# Designing a minibinder against a clostridial aspartate kinase

The binder covered a patch of aspartate kinase from Clostridia where a helix lay beside a strand and its neighbouring loops. Nonpolar side chains lined the seam between helix and strand, with charged residues around its rim.

Target sequence: MNSKVKELVSNIVTENDVTLVSVYNLPNTTEAVSELFTCLAAEEINVDMISLTPSLTTKATVSFSAKDSDMTAVLKTIGRIKERFEDIRTDVNAENVIFTFEGERMRNIWGVSASVFTAFKQYNTQIKLITTSETSISCLIAGSDYGKAVKMLDEVFGIKRV

Starting binder, a helical design of 91 residues: SSEDLDEFIDELAEIFDEFEESGDEELLAVRLRELVKKFGGRLRRGFPNAADDIELFISFMAQKSGMDKEELYEALEEILEEFEEELEEEE

Structure prediction before any mutation:
Amino acid sequence: MNSKVKELVSNIVTENDVTLVSVYNLPNTTEAVSELFTCLAAEEINVDMISLTPSLTTKATVSFSAKDSDMTAVLKTIGRIKERFEDIRTDVNAENVIFTFEGERMRNIWGVSASVFTAFKQYNTQIKLITTSETSISCLIAGSDYGKAVKMLDEVFGIKRV
Amino acid sequence: SSEDLDEFIDELAEIFDEFEESGDEELLAVRLRELVKKFGGRLRRGFPNAADDIELFISFMAQKSGMDKEELYEALEEILEEFEEELEEEE
């Protein structure tokens, strides 16, 4: 890993007990995506790590993370959405952890995300979902991989175990 | 109605809270069958996708409890088949 990239990560935040929700076969329209998230918001569900994967077809996949404690409300919302969008299929993957790598100086340096990916690869840890901003990179991984991830944090980034 | 689904899911969550404490898979199956019979016709008339929604919720709860997901899905399918058969008999 580039040693300059290591110094750009000033903080790592962890969030436990996270479920990855993936909605397949959603119509590839702004209306359908808006309906889903509007209904989630109406239930006061805080969703993070939103990913939309449009395809060349008329269908899209939307993935997002939510707290395990919110999942009863999420699943009720999905049930209501299926009344309008009958072809959607939903998968849930519980018991995850989010590692968020933060640093204000990251906005000006190329390759920070690639270095994070390489570190997880070196520790044989699959990343299930990634979101980035100019100052942060969030990676969702299985909770069972927490120990490997903490070891990676200590050895690669020099950050104390959380 | 959406209120019927909400009530059903809330009761389902209570059954799984009990299961997390006991670990008794046979009791879980009994309580799930009782719940499905309690709500049977109410769910069928309002929410034709209720079986899929129930399966999704139980999949989530099994993952939280550390159960074998494949074994739970097989047991769930049997319960959902009984649910569908009971609704046809009552109708």
């Amino acid at each position: 890993m580039n040693s300059k990239v290591k110094e750009l990560v000033s903080n790592i935040v962890t969030e436990n007990d996270v479920t990855l929700v993936s909605v397949y076969n959603l119509p590839n329209t702004t209306e359908a995506v808006s309906e889903l998230f509007t209904c989630l918001a109406a239930e006061e569900i805080n969703v993070d790590m939103i990913s939309l994967t449009p395809s060349l077809t008329t269908k899209a996949t939307v993935s997002f993370s939510a707290k395990d404690s919110d999942m009863t409300a999420v699943l009720k919302t999905i049930g209501r959405i299926k009344e309008r969008f009958e072809d959607i299929r939903t998968d849930v993957n519980a018991e995850n952890v989010i590692f968020t790598f933060e640093g204000e100086r990251m906005r000006n340096i190329w390759g920070v995300s690639a270095s994070v990916f390489t570190a997880f690869k070196q520790y044989n840890t699959q990343i299930k979902l990634i979101t980035t901003s100019e100052t942060s990179i969030s990676c969702l991984i299985a909770g069972s991989d927490y120990g490997k991830a903490v070891k990676m944090l200590d050895e690669v980034f020099g950050i104390k175990r959380v | 109605s959406s209120e019927d689904l909400d009530e059903f899911i809330d009761e389902l969550a209570e059954i799984f809270d009990e299961f997390e404490e006991s670990g008794d898979e046979e009791l879980l199956a009994v309580r799930l069958r009782e719940l499905v019979k309690k709500f049977g016709g109410r769910l069928r008339r309002g929410f034709p996708n209720a079986a899929d929604d129930i399966e999704l919720f139980i999949s989530f709860m099994a993952q939280k409890s550390g159960m074998d997901k494949e074994e739970l899905y097989e047991a769930l399918e049997e319960i959902l088949e009984e649910f569908e058969e009971e609704l046809e008999e009552e109708e």

All structures here, and all verdicts on whether a substitution helped, hurt or preserved binding, were computed rather than measured. Substitutions were made only in the binder, each time on the running best.

## 1. Positions 10, 47 and 60

The first variant had serine in place of Asp10, tyrosine in place of Phe47 and leucine in place of Phe60. Asp10 had formed a salt bridge with target Lys76, Phe47 had rested against target Glu83, and Phe60 had covered target Thr19, Asp68, Met71 and Ala94. The predicted effect was negative, and the start remained the running best. The binder could not be placed reliably, perhaps through loss of a charge pair or a broad aromatic surface.

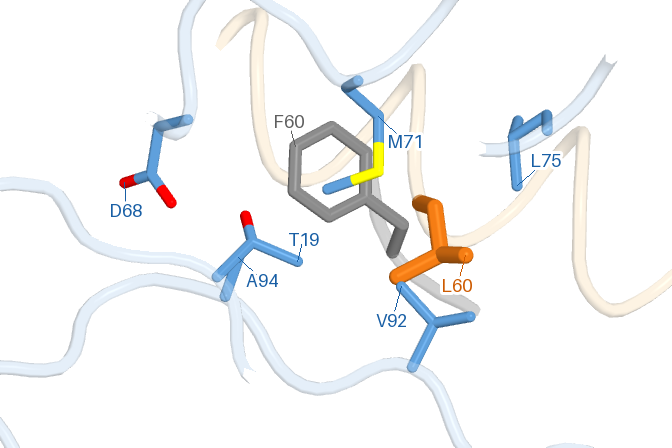
Leucine (orange) in place of Phe60 (gray), with target residues including Thr19, Asp68, Met71 and Ala94 in blue. Each close-up shows one of several predicted models, with close polar atoms joined by dashes; the text goes by what most predictions agree on, which may be fewer bonds.

## 2. Positions 48, 49 and 80

Alanine went in place of Pro48, isoleucine in place of Asn49 and valine in place of Leu80. Only Asn49 had made steady contact, with target Lys82. By the model, this variant was far less likely to bind. Its placement was uncertain, and removing proline may have loosened a loop beside the interface.

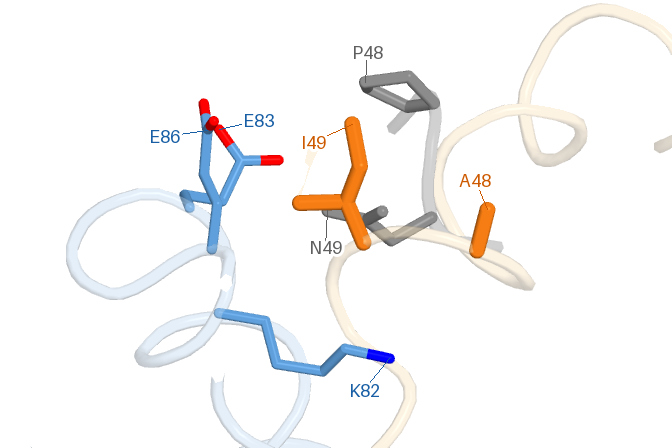
Isoleucine in place of Asn49 and alanine in place of Pro48, overlaid on the earlier pose near target Lys82 and Glu83.

## 3. Positions 10, 53 and 64

This variant carried glutamate in place of both Asp10 and Asp53, and arginine in place of Lys64. The aspartates had paired with target Lys76 and Lys82 respectively, and the lysine with target Asp68 and Glu95. The predicted effect was neutral, so the running best stood. Binder Glu10 kept its salt bridge, Glu53 hydrogen-bonded to the backbone of target Gly79, and binder Arg64 only grazed the surface. The exact charge pairs at positions 53 and 64 therefore seemed dispensable.

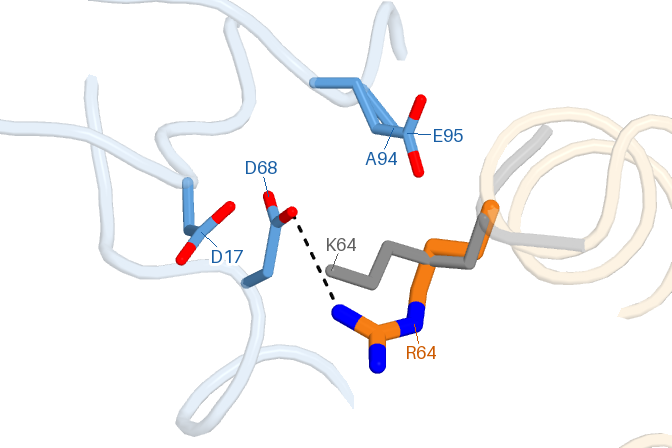
Arginine in place of Lys64, with target Asp17, Asp68, Ala94 and Glu95.

## 4. Positions 10, 46 and 47

Glutamate in place of Asp10 returned, with phenylalanine in place of Gly46 and asparagine in place of Phe47. Asp10 had paired with target Lys76, while Phe47 and, faintly, Gly46 had touched target Glu83. The predicted effect was strongly negative, and no dependable complex emerged. Since binder Glu10 had been tolerated before, suspicion fell on the other two substitutions, at the end of the second helix.

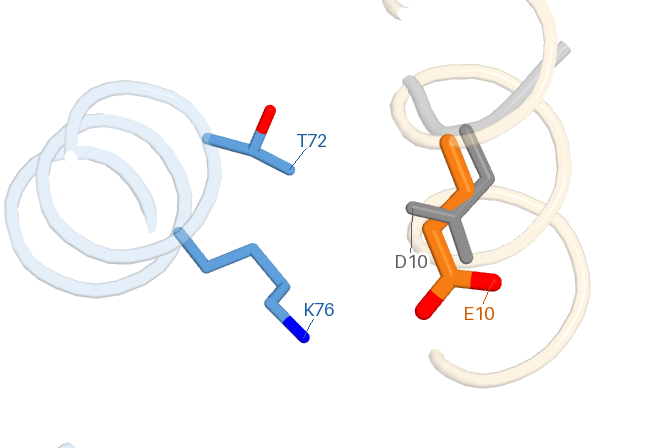
Glutamate in place of Asp10, with target Thr72 and Lys76.

## 5. Position 47

Histidine was tried in place of Phe47, which had leaned on target Glu83. By the model, binding was about as likely as before, and the substitution was not kept. Histidine made no lasting contact, suggesting that the original one contributed little.

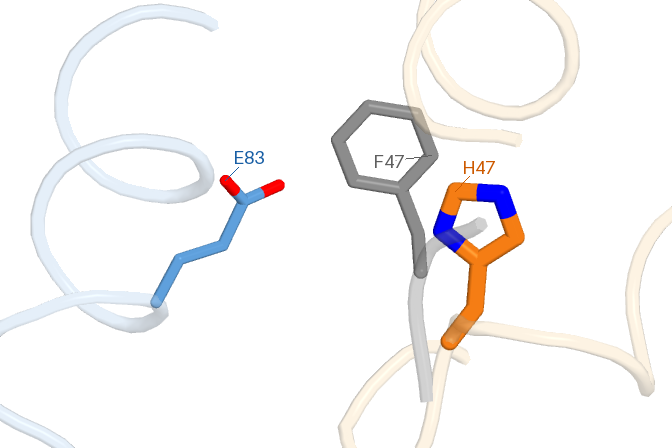
Histidine in place of Phe47, with target Glu83.

## 6. Positions 6, 63 and 64

Next came glutamate in place of Asp6, methionine in place of Gln63 and arginine in place of Lys64. Asp6 had touched target Lys76 and paired with target Arg80. Gln63 had hydrogen-bonded to the backbone of target Val92 and Ala94, and Lys64 had bridged target Asp68 and Glu95. The model made binding far less likely and left the arrangement unresolved. One plausible cause was that methionine cannot reproduce the hydrogen bonds of an amide.

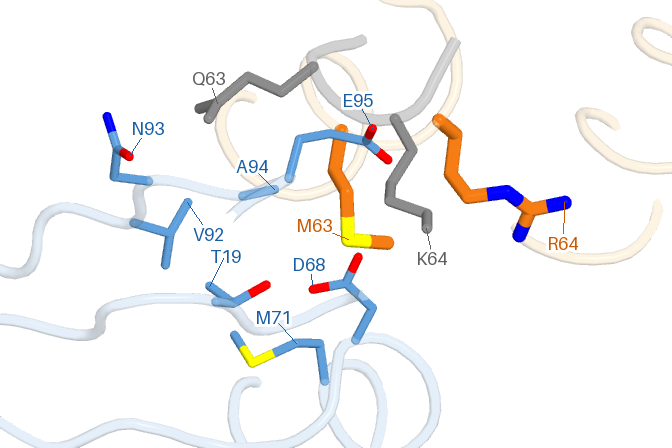
Methionine in place of Gln63 and arginine in place of Lys64, overlaid on the earlier pose near target Asp68, Val92, Ala94 and Glu95.

## 7. Positions 6, 53 and 60

Asparagine went in place of both Asp6 and Asp53, and valine in place of Phe60. The acids had paired with target Arg80 and Lys82, and the ring had covered the patch around target Met71. The predicted effect was sharply negative, with no trustworthy placement. Removing two charges or shrinking the ring to a short branch could each have been responsible.

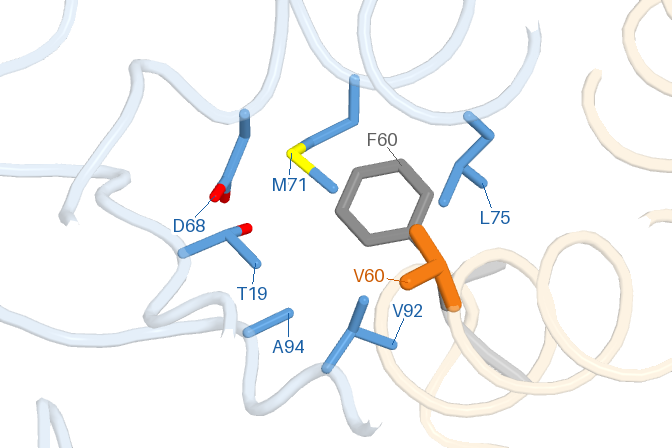
Valine in place of Phe60, overlaid on the earlier pose near target Asp68, Met71 and Ala94.

## 8. Positions 13 and 90

This variant had glycine in place of Ala13, which had brushed target Thr72, and alanine in place of Glu90, which had no steady partner. It was less likely to bind, by the model. Its position on the target was uncertain, and the sparse original contacts offered no explanation.

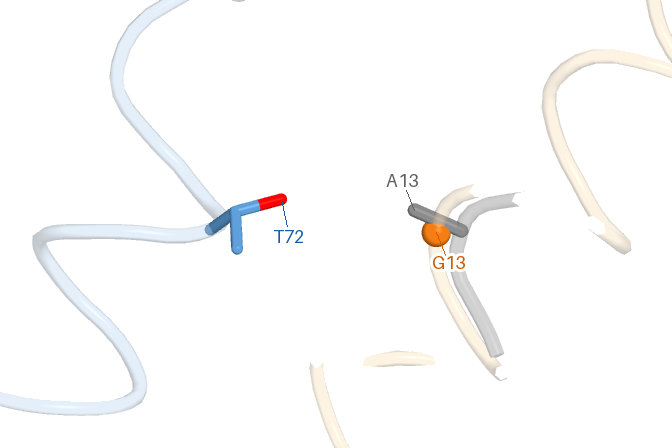
Glycine in place of Ala13, with target Thr72.

## 9. Position 2

Phenylalanine was put in place of Ser2, which had only just reached target Arg80. The predicted effect was strongly negative. No reliable complex was found, so the reason remained unclear.

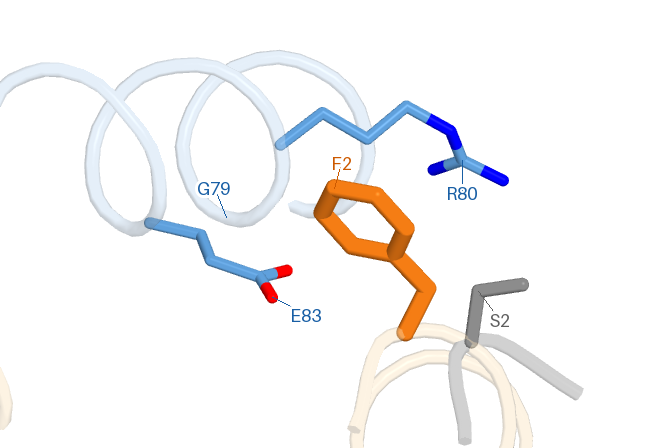
Phenylalanine in place of Ser2, with target Gly79, Arg80 and Glu83.

## 10. Positions 2, 41 and 53

Phenylalanine in place of Ser2 was combined with glutamate in place of Gly41 and leucine in place of Asp53. Ser2 had grazed target Arg80, Gly41 had no steady contact, and Asp53 had paired with target Lys82. The predicted effect was positive, and this variant became the running best.

Binder Phe2 lay against target Arg80 and Glu83, binder Leu53 covered target Ile78 and Gly79, and Glu41 made no lasting contact. Binder Ile9 gained target Leu75, while Phe60 lost target Thr19. Leucine probably suited the helix surface left exposed by the target's glycine. Phe2 alone had hurt, so its companions evidently mattered, though neither was tested separately.

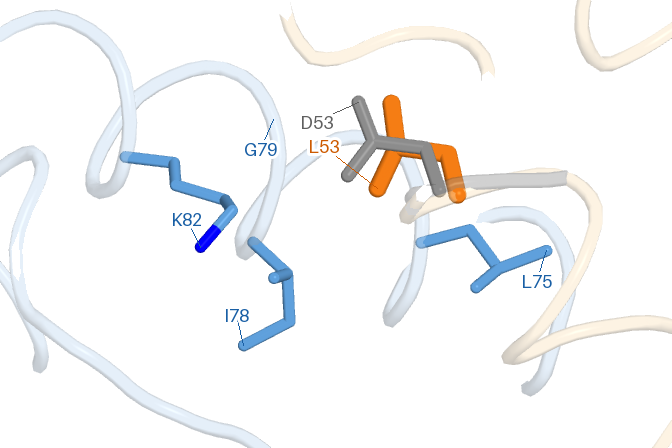
Leucine in place of Asp53, with target Leu75, Ile78, Gly79 and Lys82.

## 11. Positions 13 and 21

Glycine in place of Ala13 was paired with arginine in place of Glu21. Ala13 had skimmed target Thr72, and Glu21 had no regular partner. By the model, the variant was more likely to bind, and both substitutions were carried forward. Contacts were unchanged and did not explain the gain. The contrast with variant 8 warned against judging glycine apart from its context.

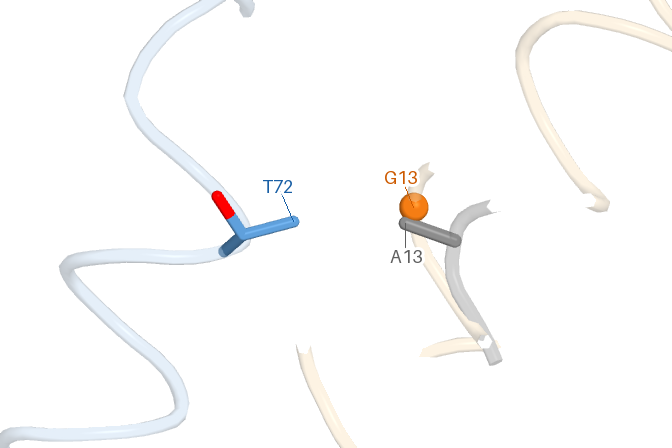
Glycine in place of Ala13, beside target Thr72.

## 12. Position 49

Isoleucine alone went in place of Asn49, which had touched target Lys82. Predicted binding was essentially unchanged, and asparagine stayed. Isoleucine met target Glu83 instead, apparently an even trade. This hinted that the other substitutions caused the loss in variant 2, although the background differed.

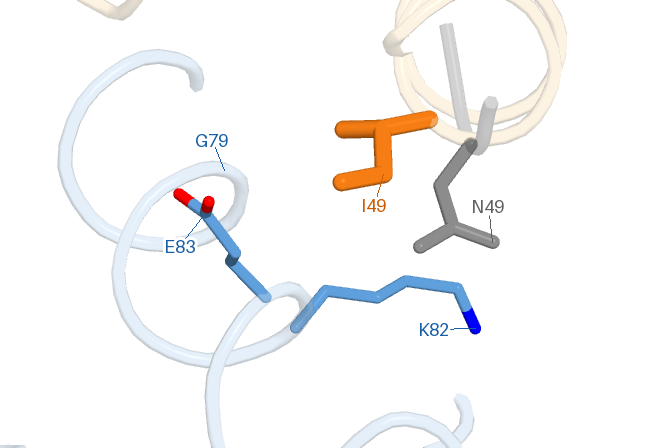
Isoleucine in place of Asn49, with target Gly79, Lys82 and Glu83.

## 13. Positions 40, 59 and 86

The variant carried alanine in place of Gly40, lysine in place of Ser59 and leucine in place of Glu86. Ser59 had lightly touched target Val92, and the others had no steady contact. The predicted effect was positive, giving a new running best. Binder Lys59 formed a salt bridge with target Asp91 and lay along target Val92. A long chain with a positive tip suits such neighbours, making lysine the likeliest contributor, although the other two substitutions may have steadied their helices.

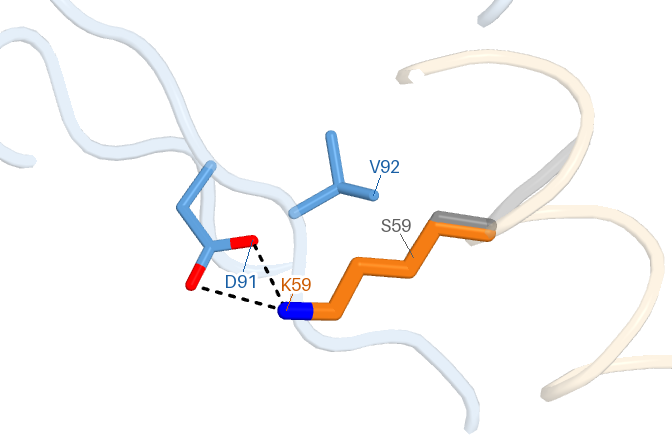
Lysine in place of Ser59, with target Asp91 and Val92.

## 14. Positions 9, 52 and 60

Valine went in place of Ile9, alanine in place of Asp52 and tryptophan in place of Phe60. Ile9 had contacted target Thr72, Leu75 and Lys76, Asp52 had paired with target Lys82, and Phe60 had covered target Asp68, Met71 and Ala94. Binding became far less likely, by the model, and no convincing placement remained. Thinner packing, a missing charge or an oversized ring might each have contributed.

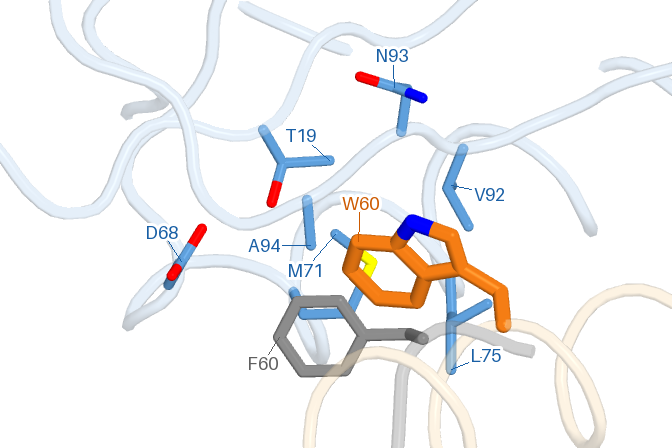
Tryptophan in place of Phe60, overlaid on the earlier pose near target Asp68, Met71 and Ala94.

## 15. Positions 13 and 63

This variant had tyrosine in place of Gly13 and serine in place of Gln63. Gly13 had brushed target Thr72, while Gln63 had touched target Asn93 and bonded to the backbone of target Val92 and Ala94. The predicted effect was strongly negative.

Serine kept the bond to target Ala94 but lost that to Val92, probably for lack of reach. Tyrosine found no steady partner, and contacts shifted along the first helix, with binder Phe2 leaving target Glu83 and binder Leu5 moving from target Gly79 to Lys76. Either substitution could have done the damage.

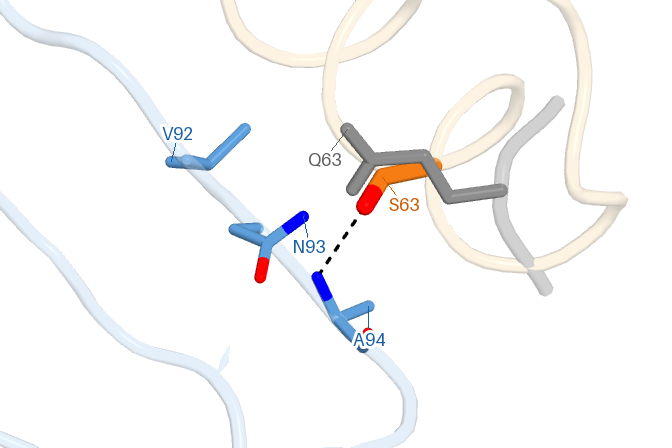
Serine in place of Gln63, with target Val92, Asn93 and Ala94.

## 16. Position 54

Leucine was tried in place of Ile54, which had no sustained contact with the target. The predicted effect was positive, and the substitution was kept. Leucine made no such contact either, so the interface did not explain the gain. Its greater preference for helices may have supported the binder's third helix.

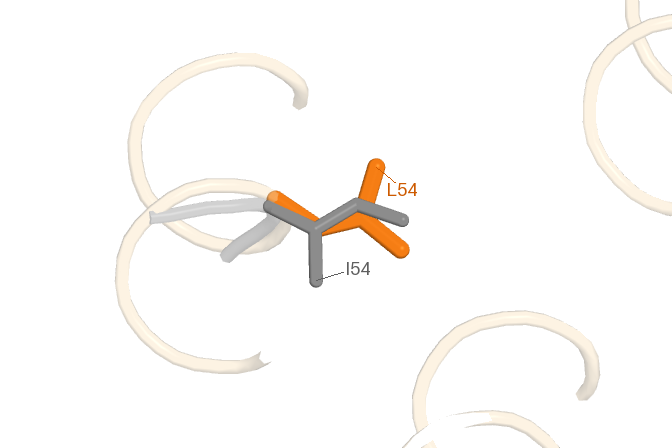
Leucine in place of Ile54, with no target residue near enough to draw.

## What the predictions favored

Variant 16 was the best overall and, by the model, far more likely to bind than the start. It combined the substitutions of variants 10, 11, 13 and 16, and its interface was predicted with confidence.

Final binder: SFEDLDEFIDELGEIFDEFERSGDEELLAVRLRELVKKFAERLRRGFPNAADLLELFIKFMAQKSGMDKEELYEALEEILEEFEELLEEEE

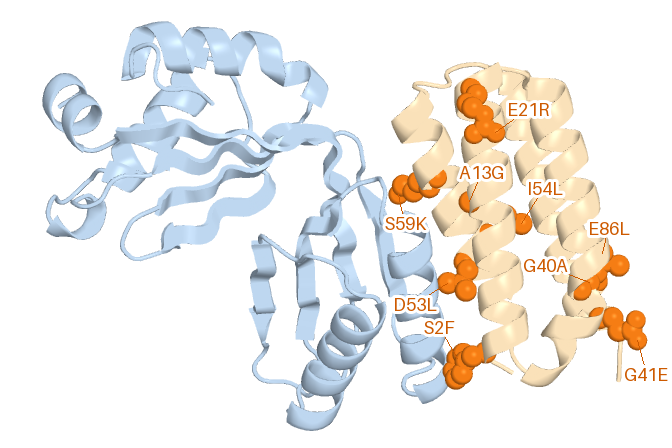
The final complex, with the target pale blue, the binder pale orange and side chains that differ from the start as orange spheres.

The predictions favored a nonpolar centre on the binder's first and third helices. Binder Ile9, Leu56 and Phe57 surrounded target Leu75, binder Leu53 covered target Ile78 and Gly79, and binder Phe60 spanned target Met71 and Ala94. Beside them, the long amide of binder Gln63 reached the target's backbone.

Complementary charges lined the rim. Binder acids at 6, 10 and 52 met target Arg80, Lys76 and Lys82, while binder lysines at 59 and 64 met target Asp91 and the cluster of Asp17, Asp68 and Glu95.

Binder loop positions 47 and 49 tolerated some change. Every variant that replaced Phe60 or Gln63, or removed the charge at 6, 10 or 52, fared worse. None of those changes was tested alone, but the predictions favored avoiding them.